# Tuning a minibinder against a Streptomyces DUF4357 protein

The most distinctive residue at this site is an arginine on a loop of the target, a DUF4357 domain-containing protein from Streptomyces. The starting design, an 81-residue helical minibinder, surrounds it with acidic and nonpolar side chains.

Target sequence: MRRRRAPNATPGPAVPHGPLGGLLQAGLLSASTELTFHQRRANRRGRAVITAEDRLIVDGHASPSPSPSKAAEAITGNVINGWTLWHLPDGRTLDGLRREHQRDDPHN

Starting design: SKKELLKKAVKAMLKVMEKFKKENPDVSSKEPSFEDNYESLKKYLEEVENSDDDEKIEELFAEFLDQMDAFMELIKRYLAQ

That arginine is R41, and it meets A62, L65, D66 and D69 on the binder's third helix. The binder's second helix runs along the target's N78 to N81 loop and reaches a target helix bearing D95, R98 and R99. All structures here are modeled, and every verdict on binding is a prediction from the modeled interface, not a measurement.

## 1. S40V

The first design, S40V, ranks better than the start. Serine on the second helix touches only target I80, whereas valine also reaches V79 and N81. A small branched hydrocarbon probably suits this nonpolar stretch of loop better than a hydroxyl does. V40 is carried forward.

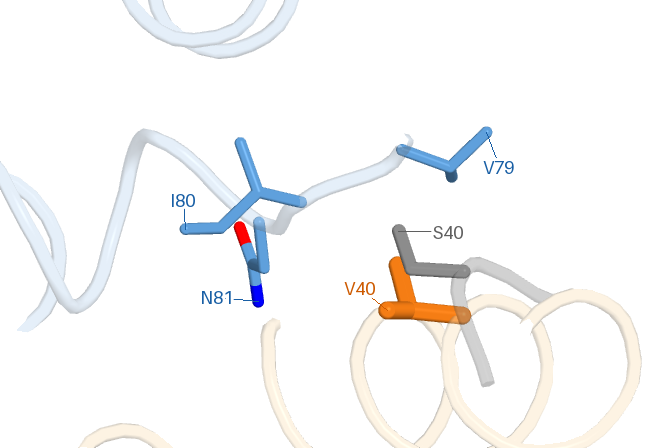
S40V, with the old side chain in gray, the new one in orange and target V79, I80 and N81 in blue. The close-ups each come from a single predicted structure, whose polar contacts are dashed; a bond that most other predictions lack is treated as absent in the text.

## 2. D66W

D66W ranks far worse than the best design so far and is dropped. The aspartate, on the third helix, forms a salt bridge with target R41, hydrogen bonds to the backbone of R41 and A42, and rests against Q39. With tryptophan, the binder cannot be placed reliably. A bulky neutral ring presumably cannot stand in for a carboxylate fitted so closely to the loop.

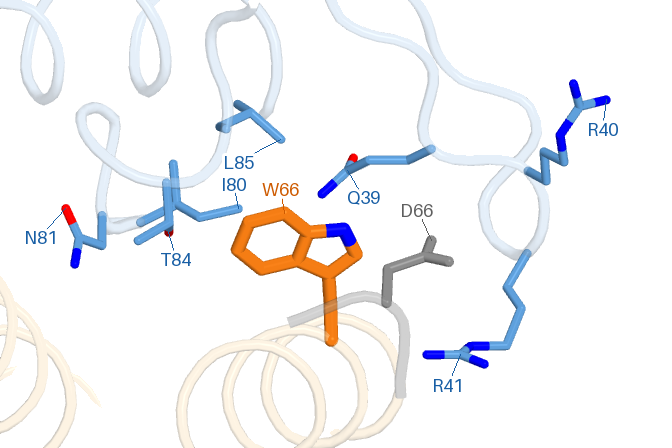
D66W near target Q39, R41, I80 and T84.

## 3. N37D

N37D, on the second helix, is expected to help and becomes part of the best design so far. Both side chains hydrogen bond to target N81, though aspartate loses some packing there. A charged acceptor may make that bond more favorable, and it may also suit this arginine-rich site.

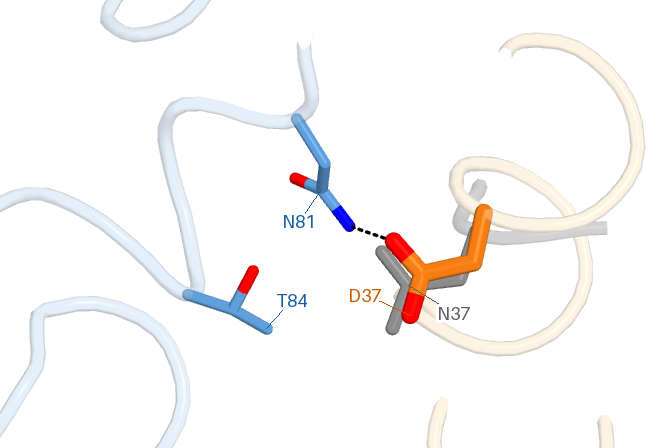
N37D beside target N81 and T84.

## 4. Y78E

With Y78E the design ranks lower, so tyrosine stays. Near the end of the third helix, Y78 has no lasting contact with the target, and glutamate only grazes target R99. These contacts do not explain the loss.

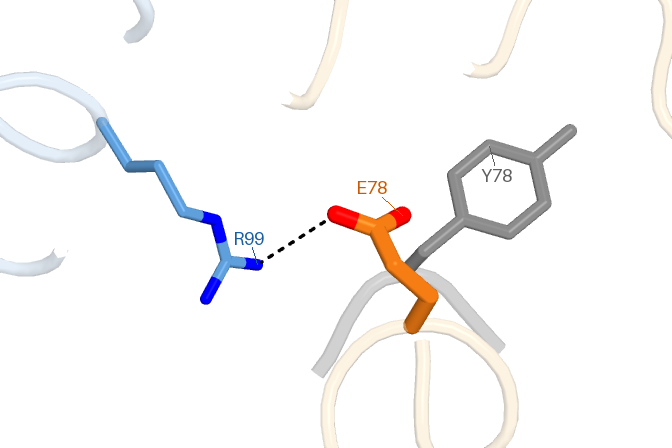
Y78E and target R99.

## 5. E63D and M68L

Together, E63D and M68L on the third helix are expected to hurt, and the pair is set aside. Aspartate keeps the glutamate's hydrogen bonds to target Q39 and N78 and its salt bridge with R44, but no longer rests on I80. Neither methionine nor leucine at 68 engages the target steadily. The cost could lie in the lost packing or within the binder, and neither mutation can be blamed individually.

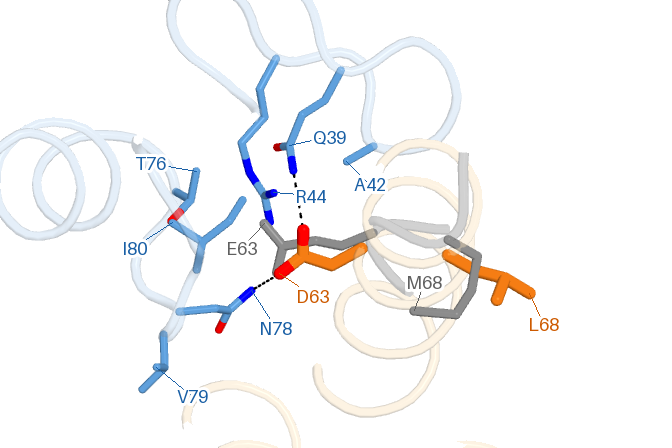
E63D and M68L, with target Q39, R44, N78 and I80.

## 6. D66G

D66G is expected to be a far weaker binder and is discarded. Glycine removes the carboxylate that holds target R41 and the neighboring backbone, and no trustworthy bound arrangement emerges. Since the smallest and largest residues both fare badly here, the likely common cause is loss of the aspartate, although glycine may also loosen the helix.

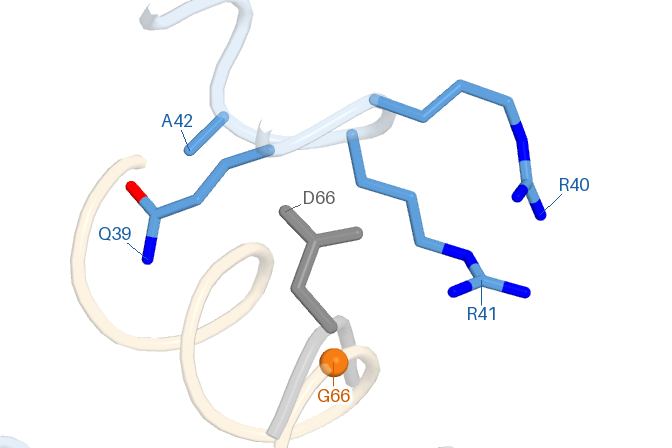
D66G laid onto the earlier design's pose, beside target Q39, R40, R41 and A42.

## 7. Y44I

The Y44I design ranks far lower and is not kept. This tyrosine on the second helix only brushes target N78 and V79, yet with isoleucine the binder's placement becomes uncertain. Such light contacts cannot account for so large a drop. Perhaps a side chain that branches close to the backbone fits poorly here.

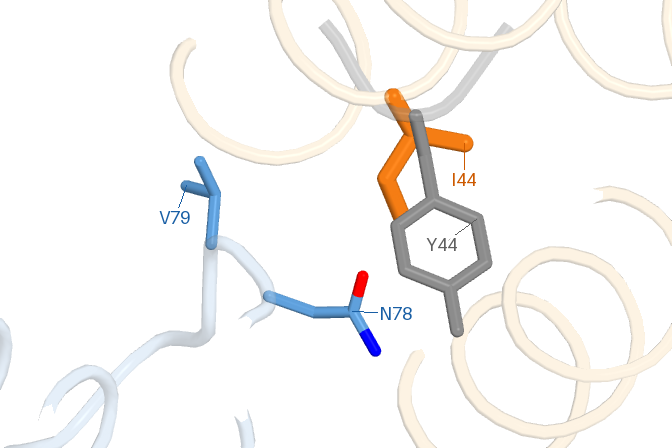
Y44I next to target N78 and V79.

## 8. E31M and K43Q

Combining E31M with K43Q ranks worse, and neither is retained. E31, in a binder loop, forms a salt bridge with target R99, although it also sits near the like-charged D95. Methionine makes no persistent contact, and binder R77 loses its bridge to target D95. On the second helix, glutamine at 43 lies against target V79 as lysine does. The lost charge pairs seem the likelier cause, but the mutations are not tested separately.

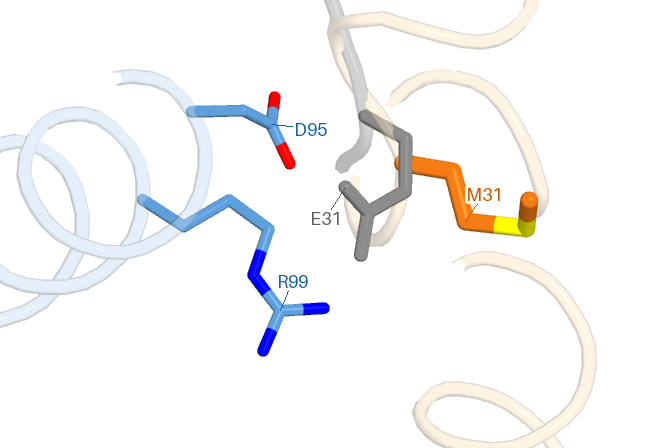
E31M with target D95 and R99.

## 9. D37L

D37L is expected to hurt badly, so aspartate remains. Leucine's side chain cannot make the hydrogen bond to target N81, and the model gives no dependable complex. With asparagine workable and aspartate better, this position appears to need a polar partner for N81.

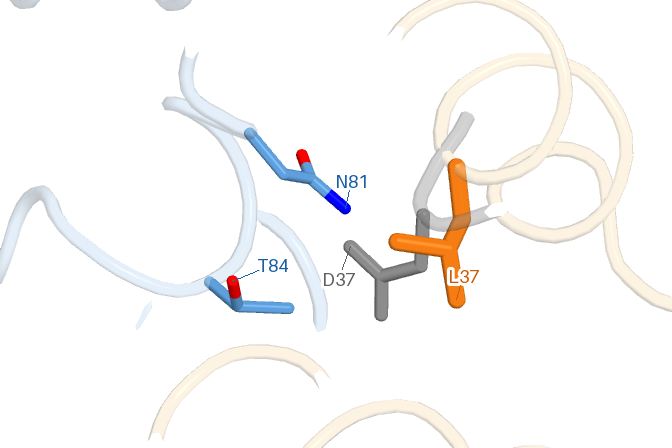
D37L beside target N81 and T84.

## 10. E63T

E63T ranks below the best design so far and is left behind. Threonine hydrogen bonds to target R44 but gives up the salt bridge, the bonds to Q39 and N78, and the contact with I80. Binder K56 also loses its bond to target N78. A short neutral side chain apparently cannot tie this polar cluster together as a carboxylate can.

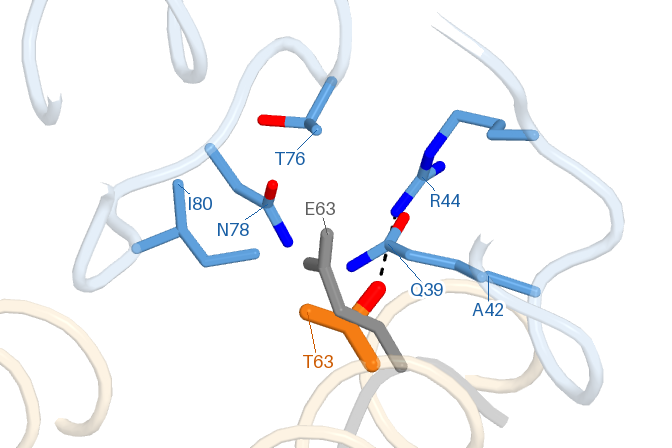
E63T among target Q39, R44, N78 and I80.

## 11. L65S

A weaker binder is expected from L65S, so leucine stays on the third helix. Serine still touches target R41, but the backbone hydrogen bond to it disappears, and new contacts from binder E47 and E63 to target V79 and N78 do not compensate. Serine may simply offer too little surface to the arginine's long side chain.

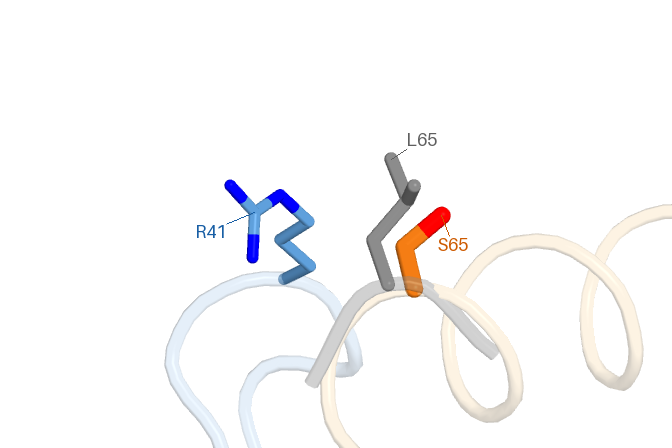
L65S against target R41.

## 12. A70R

A70R ranks higher, joining V40 and D37 in the best design so far. Alanine on the third helix scarcely reaches target T84, while arginine hydrogen bonds to it and lies against both T84 and L85. Elsewhere, binder E47 gains a bond to the backbone of target V79, and binder Q67 leaves target I80. The longer reach plausibly recruits surface that alanine leaves unused.

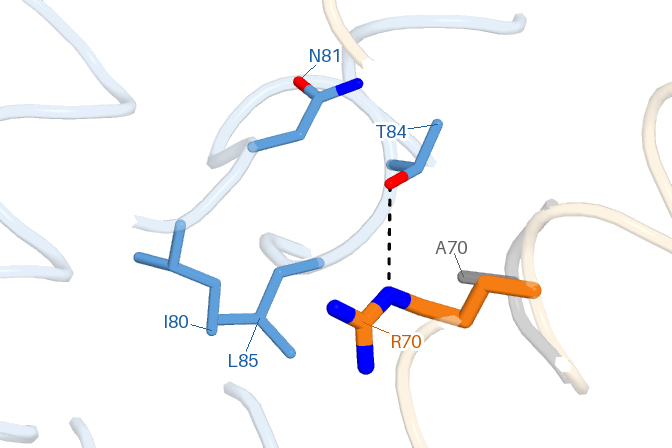
A70R with target I80, N81, T84 and L85.

## 13. Y44N and E63D

The pairing of Y44N with E63D is expected to give a stronger binder, and both are carried forward. Asparagine turns the tyrosine's glancing contact with target V79 into a hydrogen bond to its backbone. D63 holds target Q39, R44 and N78, and this time stays against I80. Binder K56 gains a bond to the backbone of target G77, while binder E47 and L65 lose hydrogen bonds and E31 loses packing.

E63D also appears in the lower-ranking fifth design, so the accompanying mutation or the background evidently matters. The shorter side chains may let the target loop settle more snugly, but neither can take the credit alone.

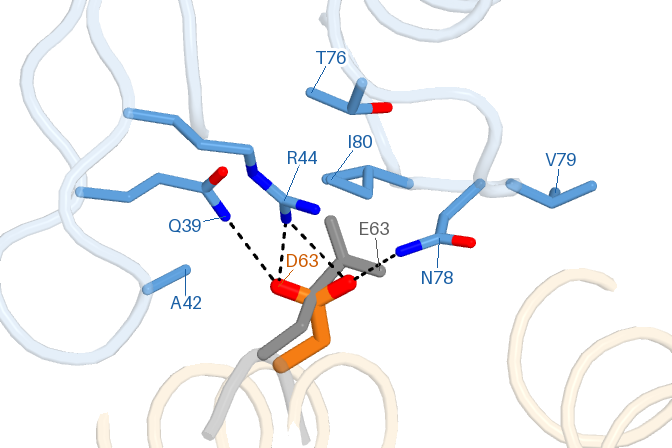
E63D among target Q39, R44, N78, V79 and I80.

## 14. S33Q

S33Q ranks worse and is rejected. Near the start of the second helix, serine hydrogen bonds to target N81, D95 and R98. Glutamine leans on T84 and D95 but makes none of those bonds, which suggests that the spacing here suits a short hydroxyl better than a long amide.

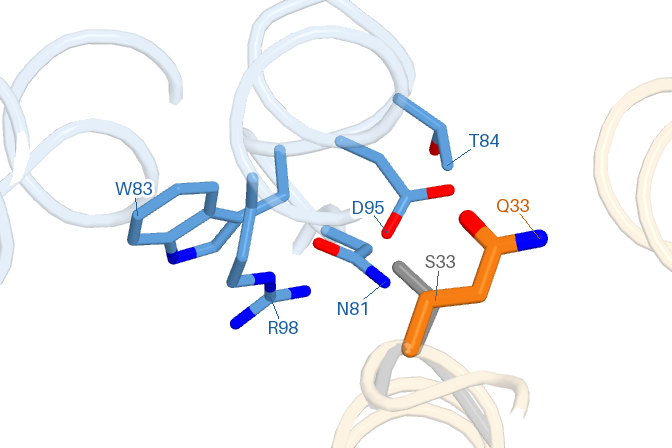
S33Q near target N81, T84, D95 and R98.

## 15. L65R

L65R leaves the ranking about the same, and leucine is kept. Arginine lies against target R41 as leucine does, despite bringing like charges together. Read alongside L65S, this suggests that side-chain length matters more here than strict hydrophobicity. The binder's nearby D66 and D69 may soften the repulsion.

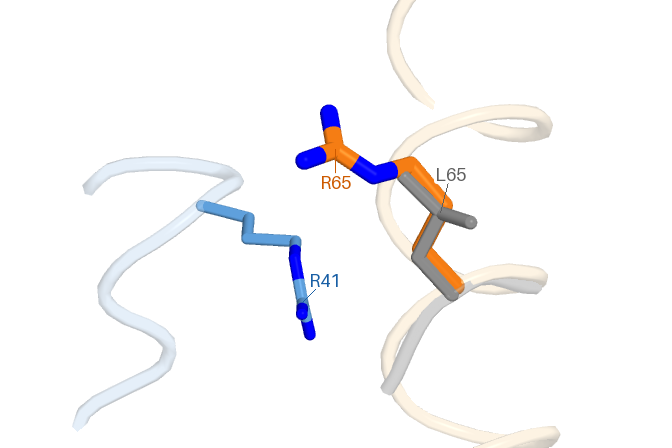
L65R against target R41.

## 16. F61M

F61M makes no appreciable difference to the ranking and is not adopted. Neither side chain at this third-helix position is in regular contact with the target, so swapping one large nonpolar residue for another probably leaves the interface undisturbed.

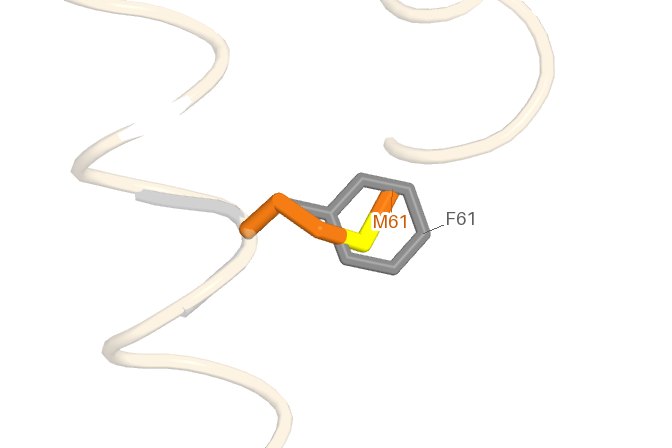
F61M, with no target residue close enough to be drawn.

## 17. D36M

D36M is expected to hurt, and aspartate stays on the second helix. Methionine trades the salt bridge with target R98 for packing against N81 and W83. Binder D66 and R70 gain contacts with target R41 and T84, respectively, while binder D63 slips off target I80. The charge pair seems to be worth more than the added contacts.

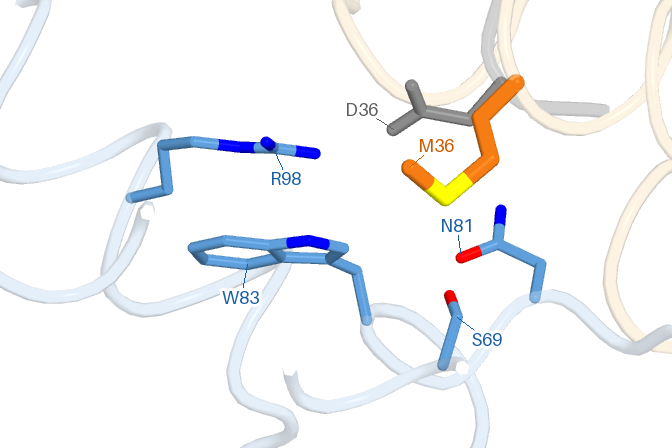
D36M with target S69, N81, W83 and R98.

## The final design

The best design overall is the thirteenth, which carries N37D, S40V, Y44N, E63D and A70R. It ranks far better than the start, and its interface is predicted with confidence. R70 is not among its steady contacts, however, so the structural explanation for that gain remains tentative.

Final sequence: SKKELLKKAVKAMLKVMEKFKKENPDVSSKEPSFEDDYEVLKKNLEEVENSDDDEKIEELFADFLDQMDRFMELIKRYLAQ

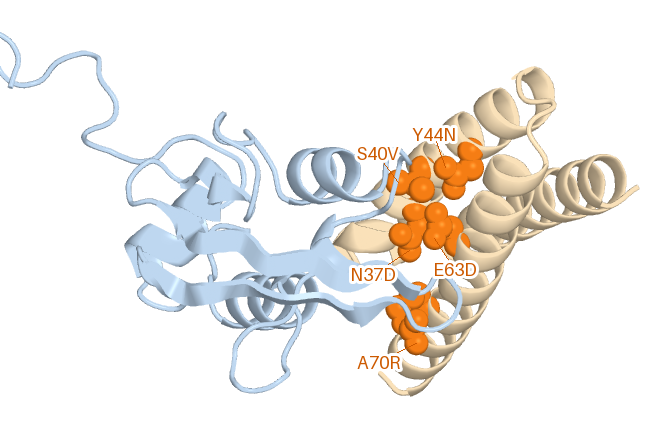
The whole final complex, with the target in pale blue, the binder in pale orange and the side chains that differ from the start as orange spheres.

## What this target wants from a binder

The predictions favor carboxylates facing the target's arginines and amides. On the binder's third helix, D66 is the clearest case, pairing with target R41 alongside binder D69. Position 63 favors an acid that links target Q39, R44 and N78, and position 65 a side chain long enough to lie along R41. Arginine is preferred to alanine at 70.

On the second helix, the predictions favor compact side chains: serine at 33 for hydrogen bonding, aspartate at 36 for target R98, aspartate at 37 for target N81, and valine at 40 for target V79 and I80. Asparagine at 44 reaches the target loop's backbone and is favored in combination with D63.

The changes to avoid most are tryptophan or glycine at 66, leucine at 37 and isoleucine at 44. More generally, the models disfavor trading a well-placed salt bridge or hydrogen bond for bulk, and Y44I and Y78E show that a residue with little target contact is not necessarily free to change.